Designing a minibinder against a PqqD family protein

A methionine sits midway along an accessible strand of our target, a PqqD family protein from Bacillota. The starting 94-residue minibinder pairs its first strand with that strand, rests its second helix against the methionine, and reaches across to the target's helices.

Target: MKKKNENFLEFVPVRSEKVDWEIKGENVVLIVYRNSFIDKLVRRFFNTPEKMTIDLDEIGSTVWQAIDGKRNIYEISQIVKMKIGKNAEPLLERLITFINILKNNDFIKLLKKKG

Starting binder: NEFTIKLGTDGNAVFDEGGIKGTLTIDYDIKTDTTTYTLNFKGSTVTATMTKADREAGKITLTAEDDSEESKKNKELLAAIIAQLRGKPILAIN

Modelled complex:
């Protein structure tokens, strides 16, 4: 488990191009639209909203903005630590959880090491 | 036709629908590669579970606390939220 977590920090997150975002005040808002034929069929049966917005908190906003397709997760953690400080603790646990939530909902992809 | 959630880095989210507040918890277990979504809205709780295989198949397992009309509506709401979050349709509900 510890070894797996250490290797996880080497992944490089990349934002999905299907997710728009904007700054609202000091925080990021993610914007998700559904527009495929399958999505339209699902909406008829499951009453799926056409537009979803996700207001991220200060830490999540910092993480999202630090994702540039070049920084690995460890480097992102250092940006969060520098900007947020003590309020980010426990930093790595929270970051790993958040990154996996983003990944598993297709807001980002994780690239293994670039070499 | 817009739905907004306020999501924390711990996976806890809050939303307001029709002037009524609800909560959504997104919990990820790295050991099992399983995401659990727990919706609480209008006094009813519904849970959805997706393993790695479930995500690939577009499958969810929904569990509500009872068979009330509110719980049935919450199953539909949670399924809709998950479909929107993942950006892909839900193809099977168990």
């Amino acid at each position: 488990m510890k070894k797996k977590n250490e290797n996880f920090l080497e992944f490089v997150p990349v934002r999905s191009e299907k997710v728009d975002w904007e700054i609202k005040g000091e925080n990021v808002v993610l914007i998700v639209y559904r527009n495929s034929f399958i999505d339209k069929l699902v909406r008829r049966f499951f009453n799926t909203p056409e537009k979803m917005t996700i207001d991220l908190d200060e830490i999540g906003s910092t993480v999202w903005q630090a994702i540039d397709g070049k920084r690995n997760i460890y480097e992102i953690s250092q940006i969060v630590k520098m900007k947020i400080g003590k309020n980010a603790e426990p930093l790595l646990e929270r970051l790993i959880t958040f990154i996996n939530i983003l990944k598993n909902n297709d807001f980002i992809k994780l690239l293994k090491k670039k070499g | 036709n817009e739905f907004t959630i306020k999501l924390g880095t711990d996976g806890n989210a809050v939303f307001d629908e029709g002037g009524i507040k609800g909560t959504l918890t997104i919990d990820y277990d790295i050991k099992t590669d399983t995401t659990t979504y727990t919706l609480n809205f209008k006094g009813s709780t519904v849970t959805a579970t997706m393993t790695k295989a479930d995500r690939e198949a577009g499958k969810i397992t929904l569990t509500a606390e009872d068979d009330s009309e509110e719980s049935k509506k919450n199953k539909e709401l949670l399924a809709a939220i998950i479909a929107q979050l993942r950006g892909k349709p839900i193809l099977a509900i168990n």

Every structure and binding change here is a computed prediction, not a measurement. Edited residues belong to the binder, and the residues they touch belong to the target. Each step is compared with the current lead, initially the starting binder.

Q: L7, in strand 1, rests against I54 and L56 and makes backbone hydrogen bonds with D55 and D57. Y37, in strand 4, hydrogen-bonds to N105. True or false: L7F+Y37I costs binding?

A: True, the predicted loss is large. The complex cannot be modelled reliably, so contacts offer no explanation.

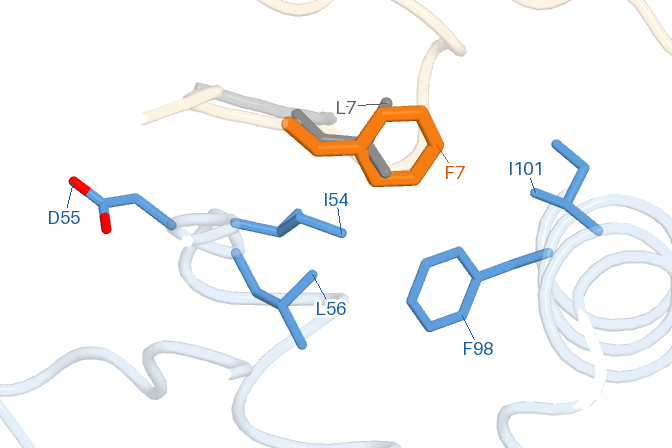
L7F (old side chain gray, new orange) with target I54, L56 and F98 (blue). These views use one predicted model apiece and draw its polar contacts as dashes; some don't hold up in repeat predictions, and the text doesn't count them.

Q: R55, in helix 1, hydrogen-bonds to N104 near the similarly charged K103. I81, in helix 2, grazes M52. Any penalty from R55N+I81V?

A: Yes, a predicted penalty. N55 only brushes N104, while V81 still grazes M52. The binder shifts and its F3 loses a backbone bond to K51, which may outweigh new packing elsewhere.

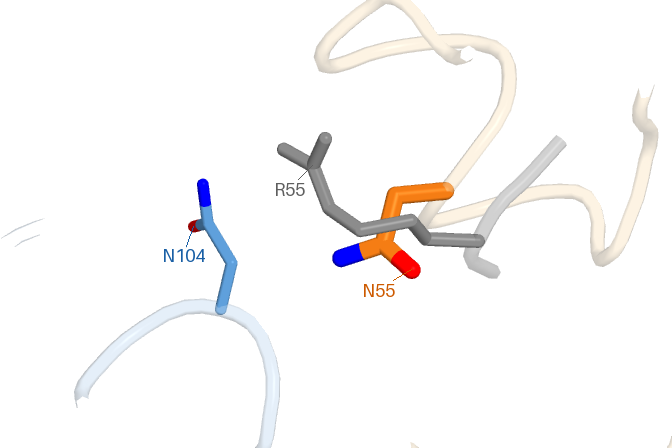
R55N with target N104.

Q: I26, in strand 3, leans on I101, while E76, in helix 2, has no regular partner. Is I26T+E76R tolerated?

A: No, predicted affinity falls sharply. T26 still meets I101 and R76 remains unpartnered, so the contacts leave this unexplained.

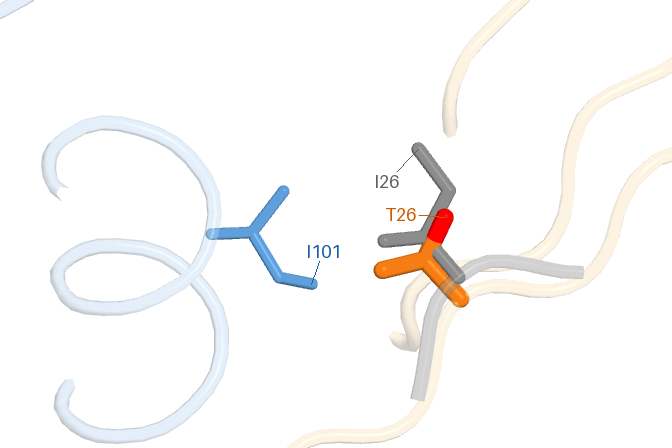
I26T with target I101.

Q: L7 lies against I54 and L56, and Y28, in strand 3, against N100. Would L7T+Y28I make the binder better?

A: Probably not; it is predicted to be much worse. I28 adds contact with I101. T7 keeps its backbone bonds but loses the packing, suggesting that threonine is too short and polar for this patch.

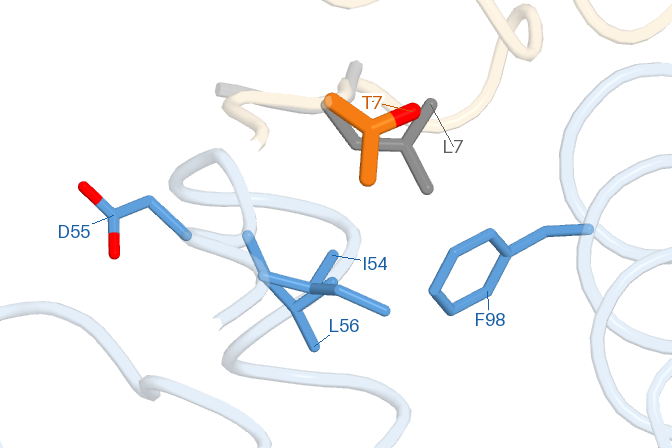
L7T with target I54, D55, L56 and F98.

Q: F3, in strand 1, covers P49 and M52 and pairs with the backbone of K51 and T53. T35, in strand 4, grazes N104. Does F3T+T35R lose or gain affinity?

A: It loses a great deal of predicted affinity. No dependable arrangement emerges, so blaming the missing ring is only a guess.

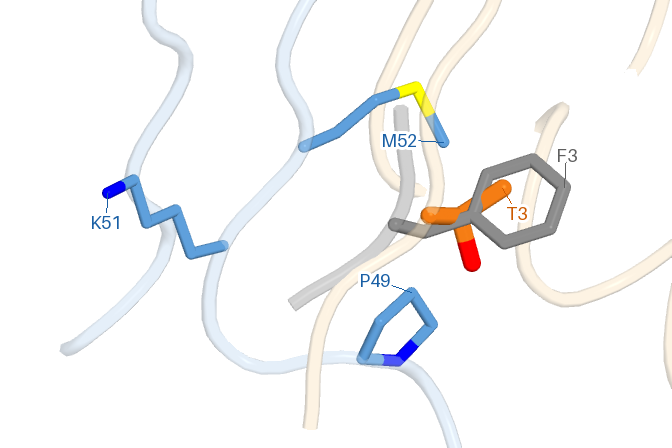
F3T with target P49, K51 and M52.

Q: G11, in strand 2, brushes I101, and loop residue I30 brushes N100 and the target's N-terminus. Would you keep G11S+I30A or drop it?

A: Drop it; predicted binding suffers. S11 grazes T97 and I101, and A30 falls out of touch. Such faint contacts hardly explain the loss.

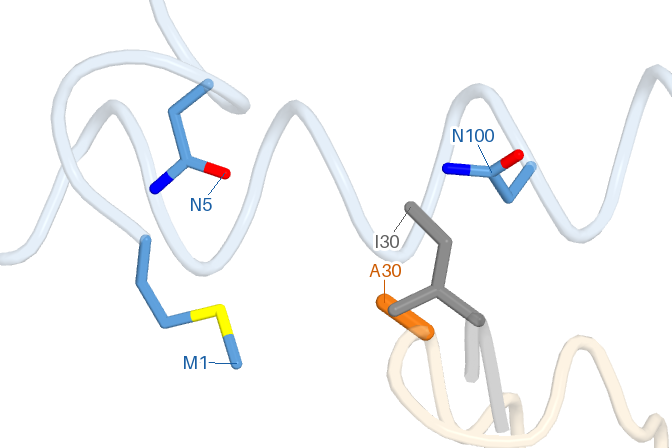
I30A with target M1, N5 and N100.

Q: Loop residue E2 touches T53 and forms a salt bridge with K51. T9, also in a loop, meets I59 and F98 and hydrogen-bonds to D57 and R94. True or false: E2H+T9I costs binding?

A: True, modelled binding declines. H2 touches K51 without the salt bridge, and I9 touches R94 without the hydrogen bond. Losing the hydroxyl beside that arginine may contribute.

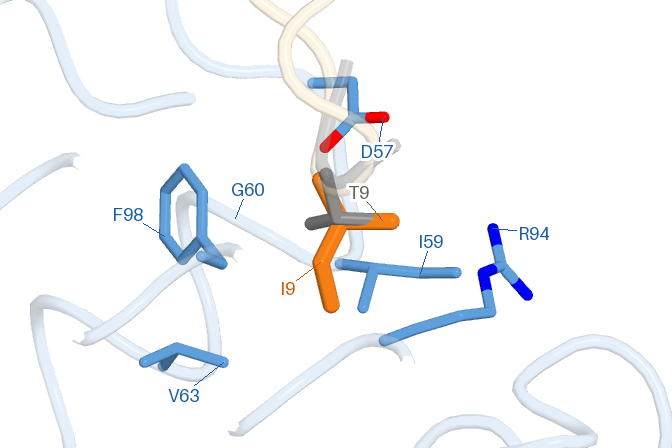
T9I with target D57, I59, R94 and F98.

Q: E2 pairs its charge with K51, and I93, in strand 7, rests on F46. Any penalty from E2G+I93L?

A: Yes, a computed penalty. G2 only skims P49 and K51, and L93 lets go of F46. Either loss could matter.

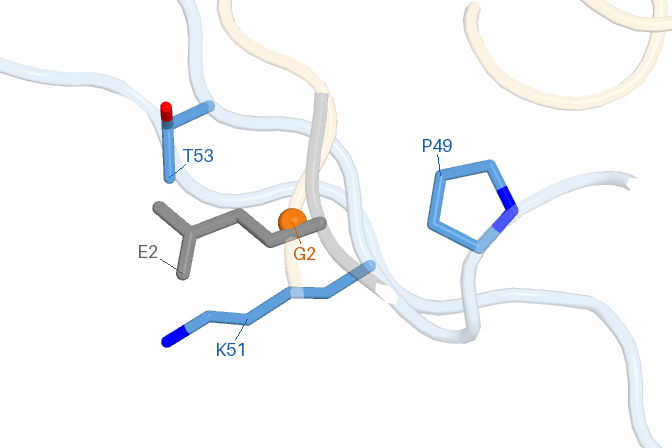
E2G with target P49, K51 and T53.

Q: F3 covers P49 and M52, and L7 covers I54 and L56. Is F3L+L7K tolerated?

A: No, predicted affinity drops steeply. The binder shifts, L3 keeps M52 but loses P49 and the backbone bond to K51, and K7 merely brushes D57. Charged lysine probably suits the hydrophobic patch poorly.

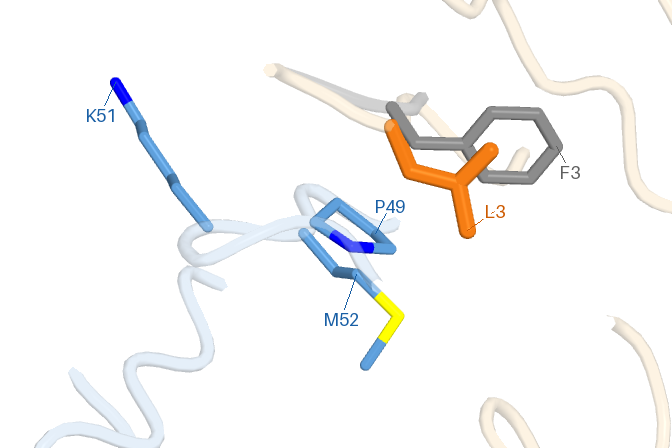
F3L with target P49, K51 and M52.

Q: E2 meets K51 and T53, and Y28 meets N100. Would E2W+Y28H make the binder better?

A: Probably not; the prediction is worse. H28 keeps N100, but the binder moves and W2 finds no lasting partner. The bulky ring may fit this strand end poorly.

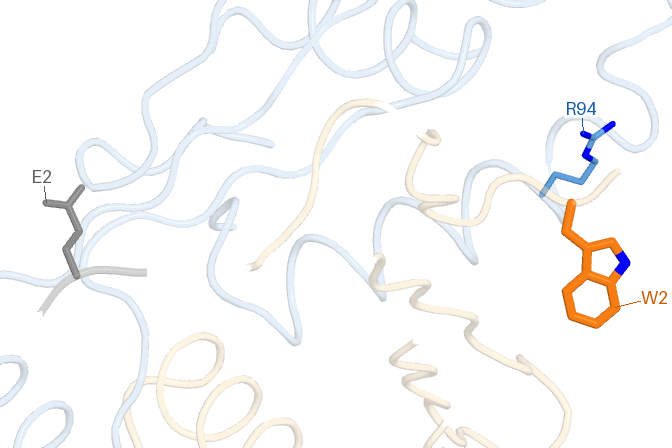
E2W with target R94, the old binder overlaid on the new pose.

Q: I5, in strand 1, touches I54 and pairs with the backbone of T53 and D55. A80, in helix 2, touches T48. Does I5L+A80Y lose or gain affinity?

A: It gains predicted affinity and becomes the current lead. L5 keeps the backbone bonds and now leans on M52. Y80 covers T48 and P49 and hydrogen-bonds to the P49 backbone. Its ring and hydroxyl plausibly grip this loop better than alanine can, though either edit could be responsible.

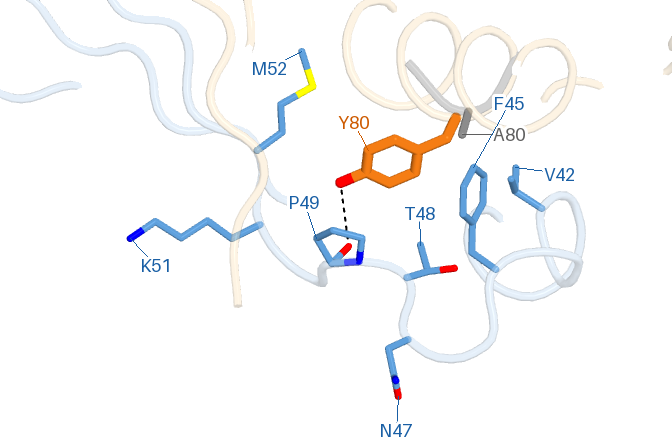
A80Y with target T48, P49 and M52.

Q: L85, in helix 2, now touches M52, I54, N105 and F107, with a backbone hydrogen bond to R34. Loop residue P89 grazes L41. Keep L85D+P89A or drop it?

A: Either way; predicted binding hardly moves, and the current lead stays. Both new residues lose contact, and the binder's K88 loses its salt bridge to D106. The binder's Y80 picks up R34 and M52, perhaps compensating.

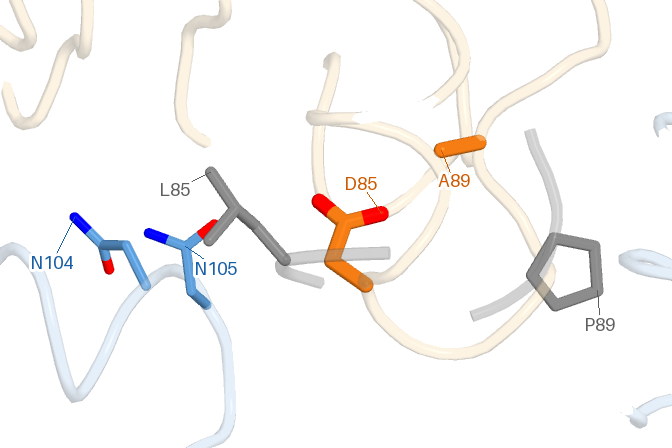
L85D+P89A with target N104 and N105, the old binder overlaid on the new pose.

Q: L7 sits against I54 and L56, and Y80 against T48 and P49. True or false: L7S+Y80G costs binding?

A: True, and the computed loss is large. S7 keeps only backbone bonds, G80 just skims F46 and T48, and the binder shifts. Removing two substantial side chains probably leaves both patches uncovered.

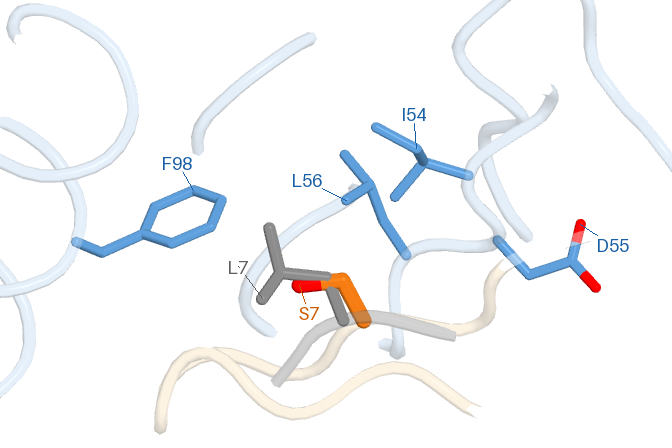
L7S with target I54, D55, L56 and F98.

Q: I26 leans on I101, and E76 now touches F45. Any penalty from I26F+E76A?

A: None predicted, and no bonus either, so neither edit is kept. F26 still meets I101, and A76 meets V42 and F45. These nonpolar replacements seem to serve about equally well.

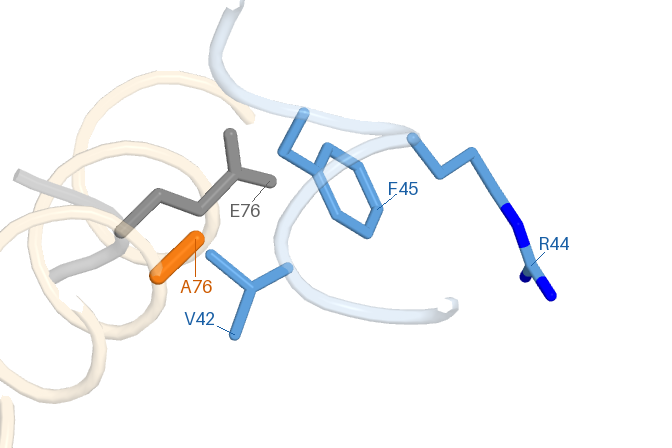
E76A with target V42, R44 and F45.

Q: Loop residue G18 has no regular partner. Q84, in helix 2, touches R34 and M52, with a backbone hydrogen bond to R34. Is G18N+Q84M tolerated?

A: Yes, and predicted affinity even improves, making this the current lead. N18 stays unpartnered, while M84 spreads over V32, Y33, R34, K51 and M52. Flexible, nonpolar methionine plausibly fits this surface better, although its effect is not isolated.

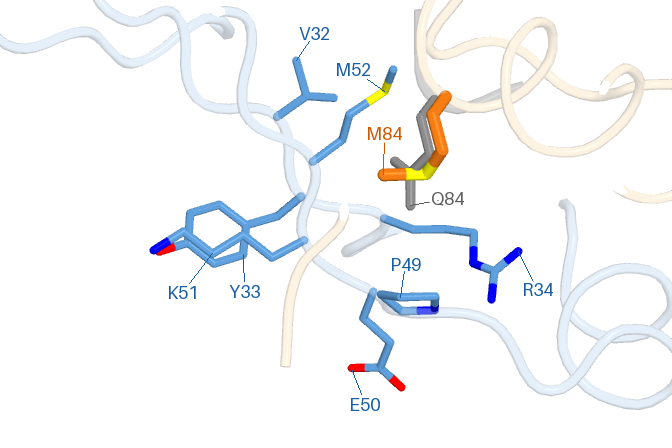
Q84M with target V32, Y33, R34, K51 and M52.

Q: N1, at the binder's tip, touches P49. T9 meets I59 and F98 and hydrogen-bonds to R94. Would N1D+T9S make the binder better?

A: Probably not; predicted binding looks unchanged, so the current lead stays. D1 only skims P49, E50 and K51. S9 keeps threonine's partners and also bonds to D57, suggesting that the hydroxyl matters more than the methyl.

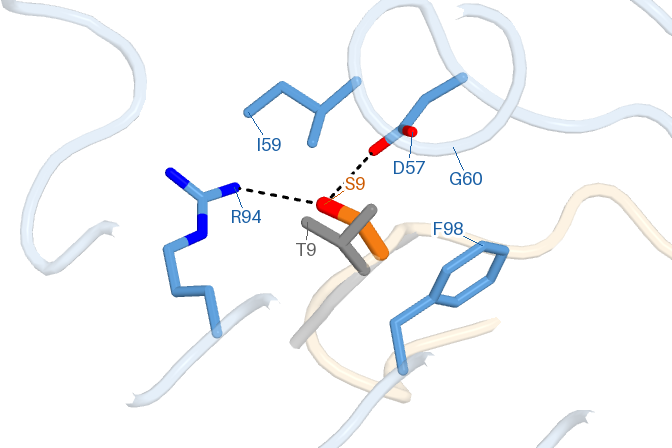
T9S with target D57, I59, R94 and F98.

Q: E2 forms its salt bridge with K51, and Y37 its hydrogen bond with N105. Does E2Q+Y37F lose or gain affinity?

A: Neither, by prediction, and the edits are not kept. Q2 still touches K51, but both polar links disappear, so neither seems essential. The missing salt bridge alone therefore poorly explains the earlier losses involving position 2.

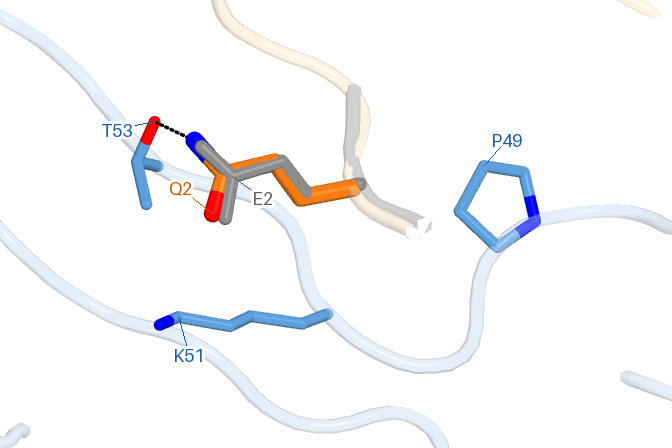
E2Q with target P49, K51 and T53.

The best design overall carries I5L+G18N+A80Y+Q84M and is predicted to bind far better than the start.

Final binder: NEFTLKLGTDGNAVFDENGIKGTLTIDYDIKTDTTTYTLNFKGSTVTATMTKADREAGKITLTAEDDSEESKKNKELLAYIIAMLRGKPILAIN

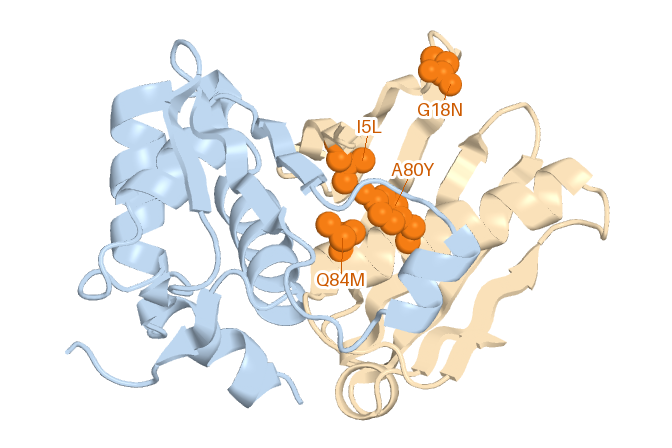
The final complex, with the target pale blue, the binder pale orange and side chains that differ from the start as orange spheres.

So what does this target want? The predictions favor a binder strand paired with the backbone of target K51, T53 and D55 and lined with hydrophobic side chains: phenylalanine at binder position 3 over P49 and M52, leucine at 5 against M52, and leucine at 7 against I54 and L56. From helix 2, they favor tyrosine at 80 reaching target T48 and P49, and methionine at 84 spanning V32 and M52. A small hydroxyl side chain at 9 appears to suit target R94, and a hydrophobic one at 26 suits I101.

The binder's E2 and K88 salt bridges, Y37 hydrogen bond and even L85 packing look negotiable. Every edit comes paired with another, so these preferences remain inferences. Still, the predictions argue against shrinking binder F3, stripping the side chain from position 80, or replacing L7 with something polar, charged or aromatic.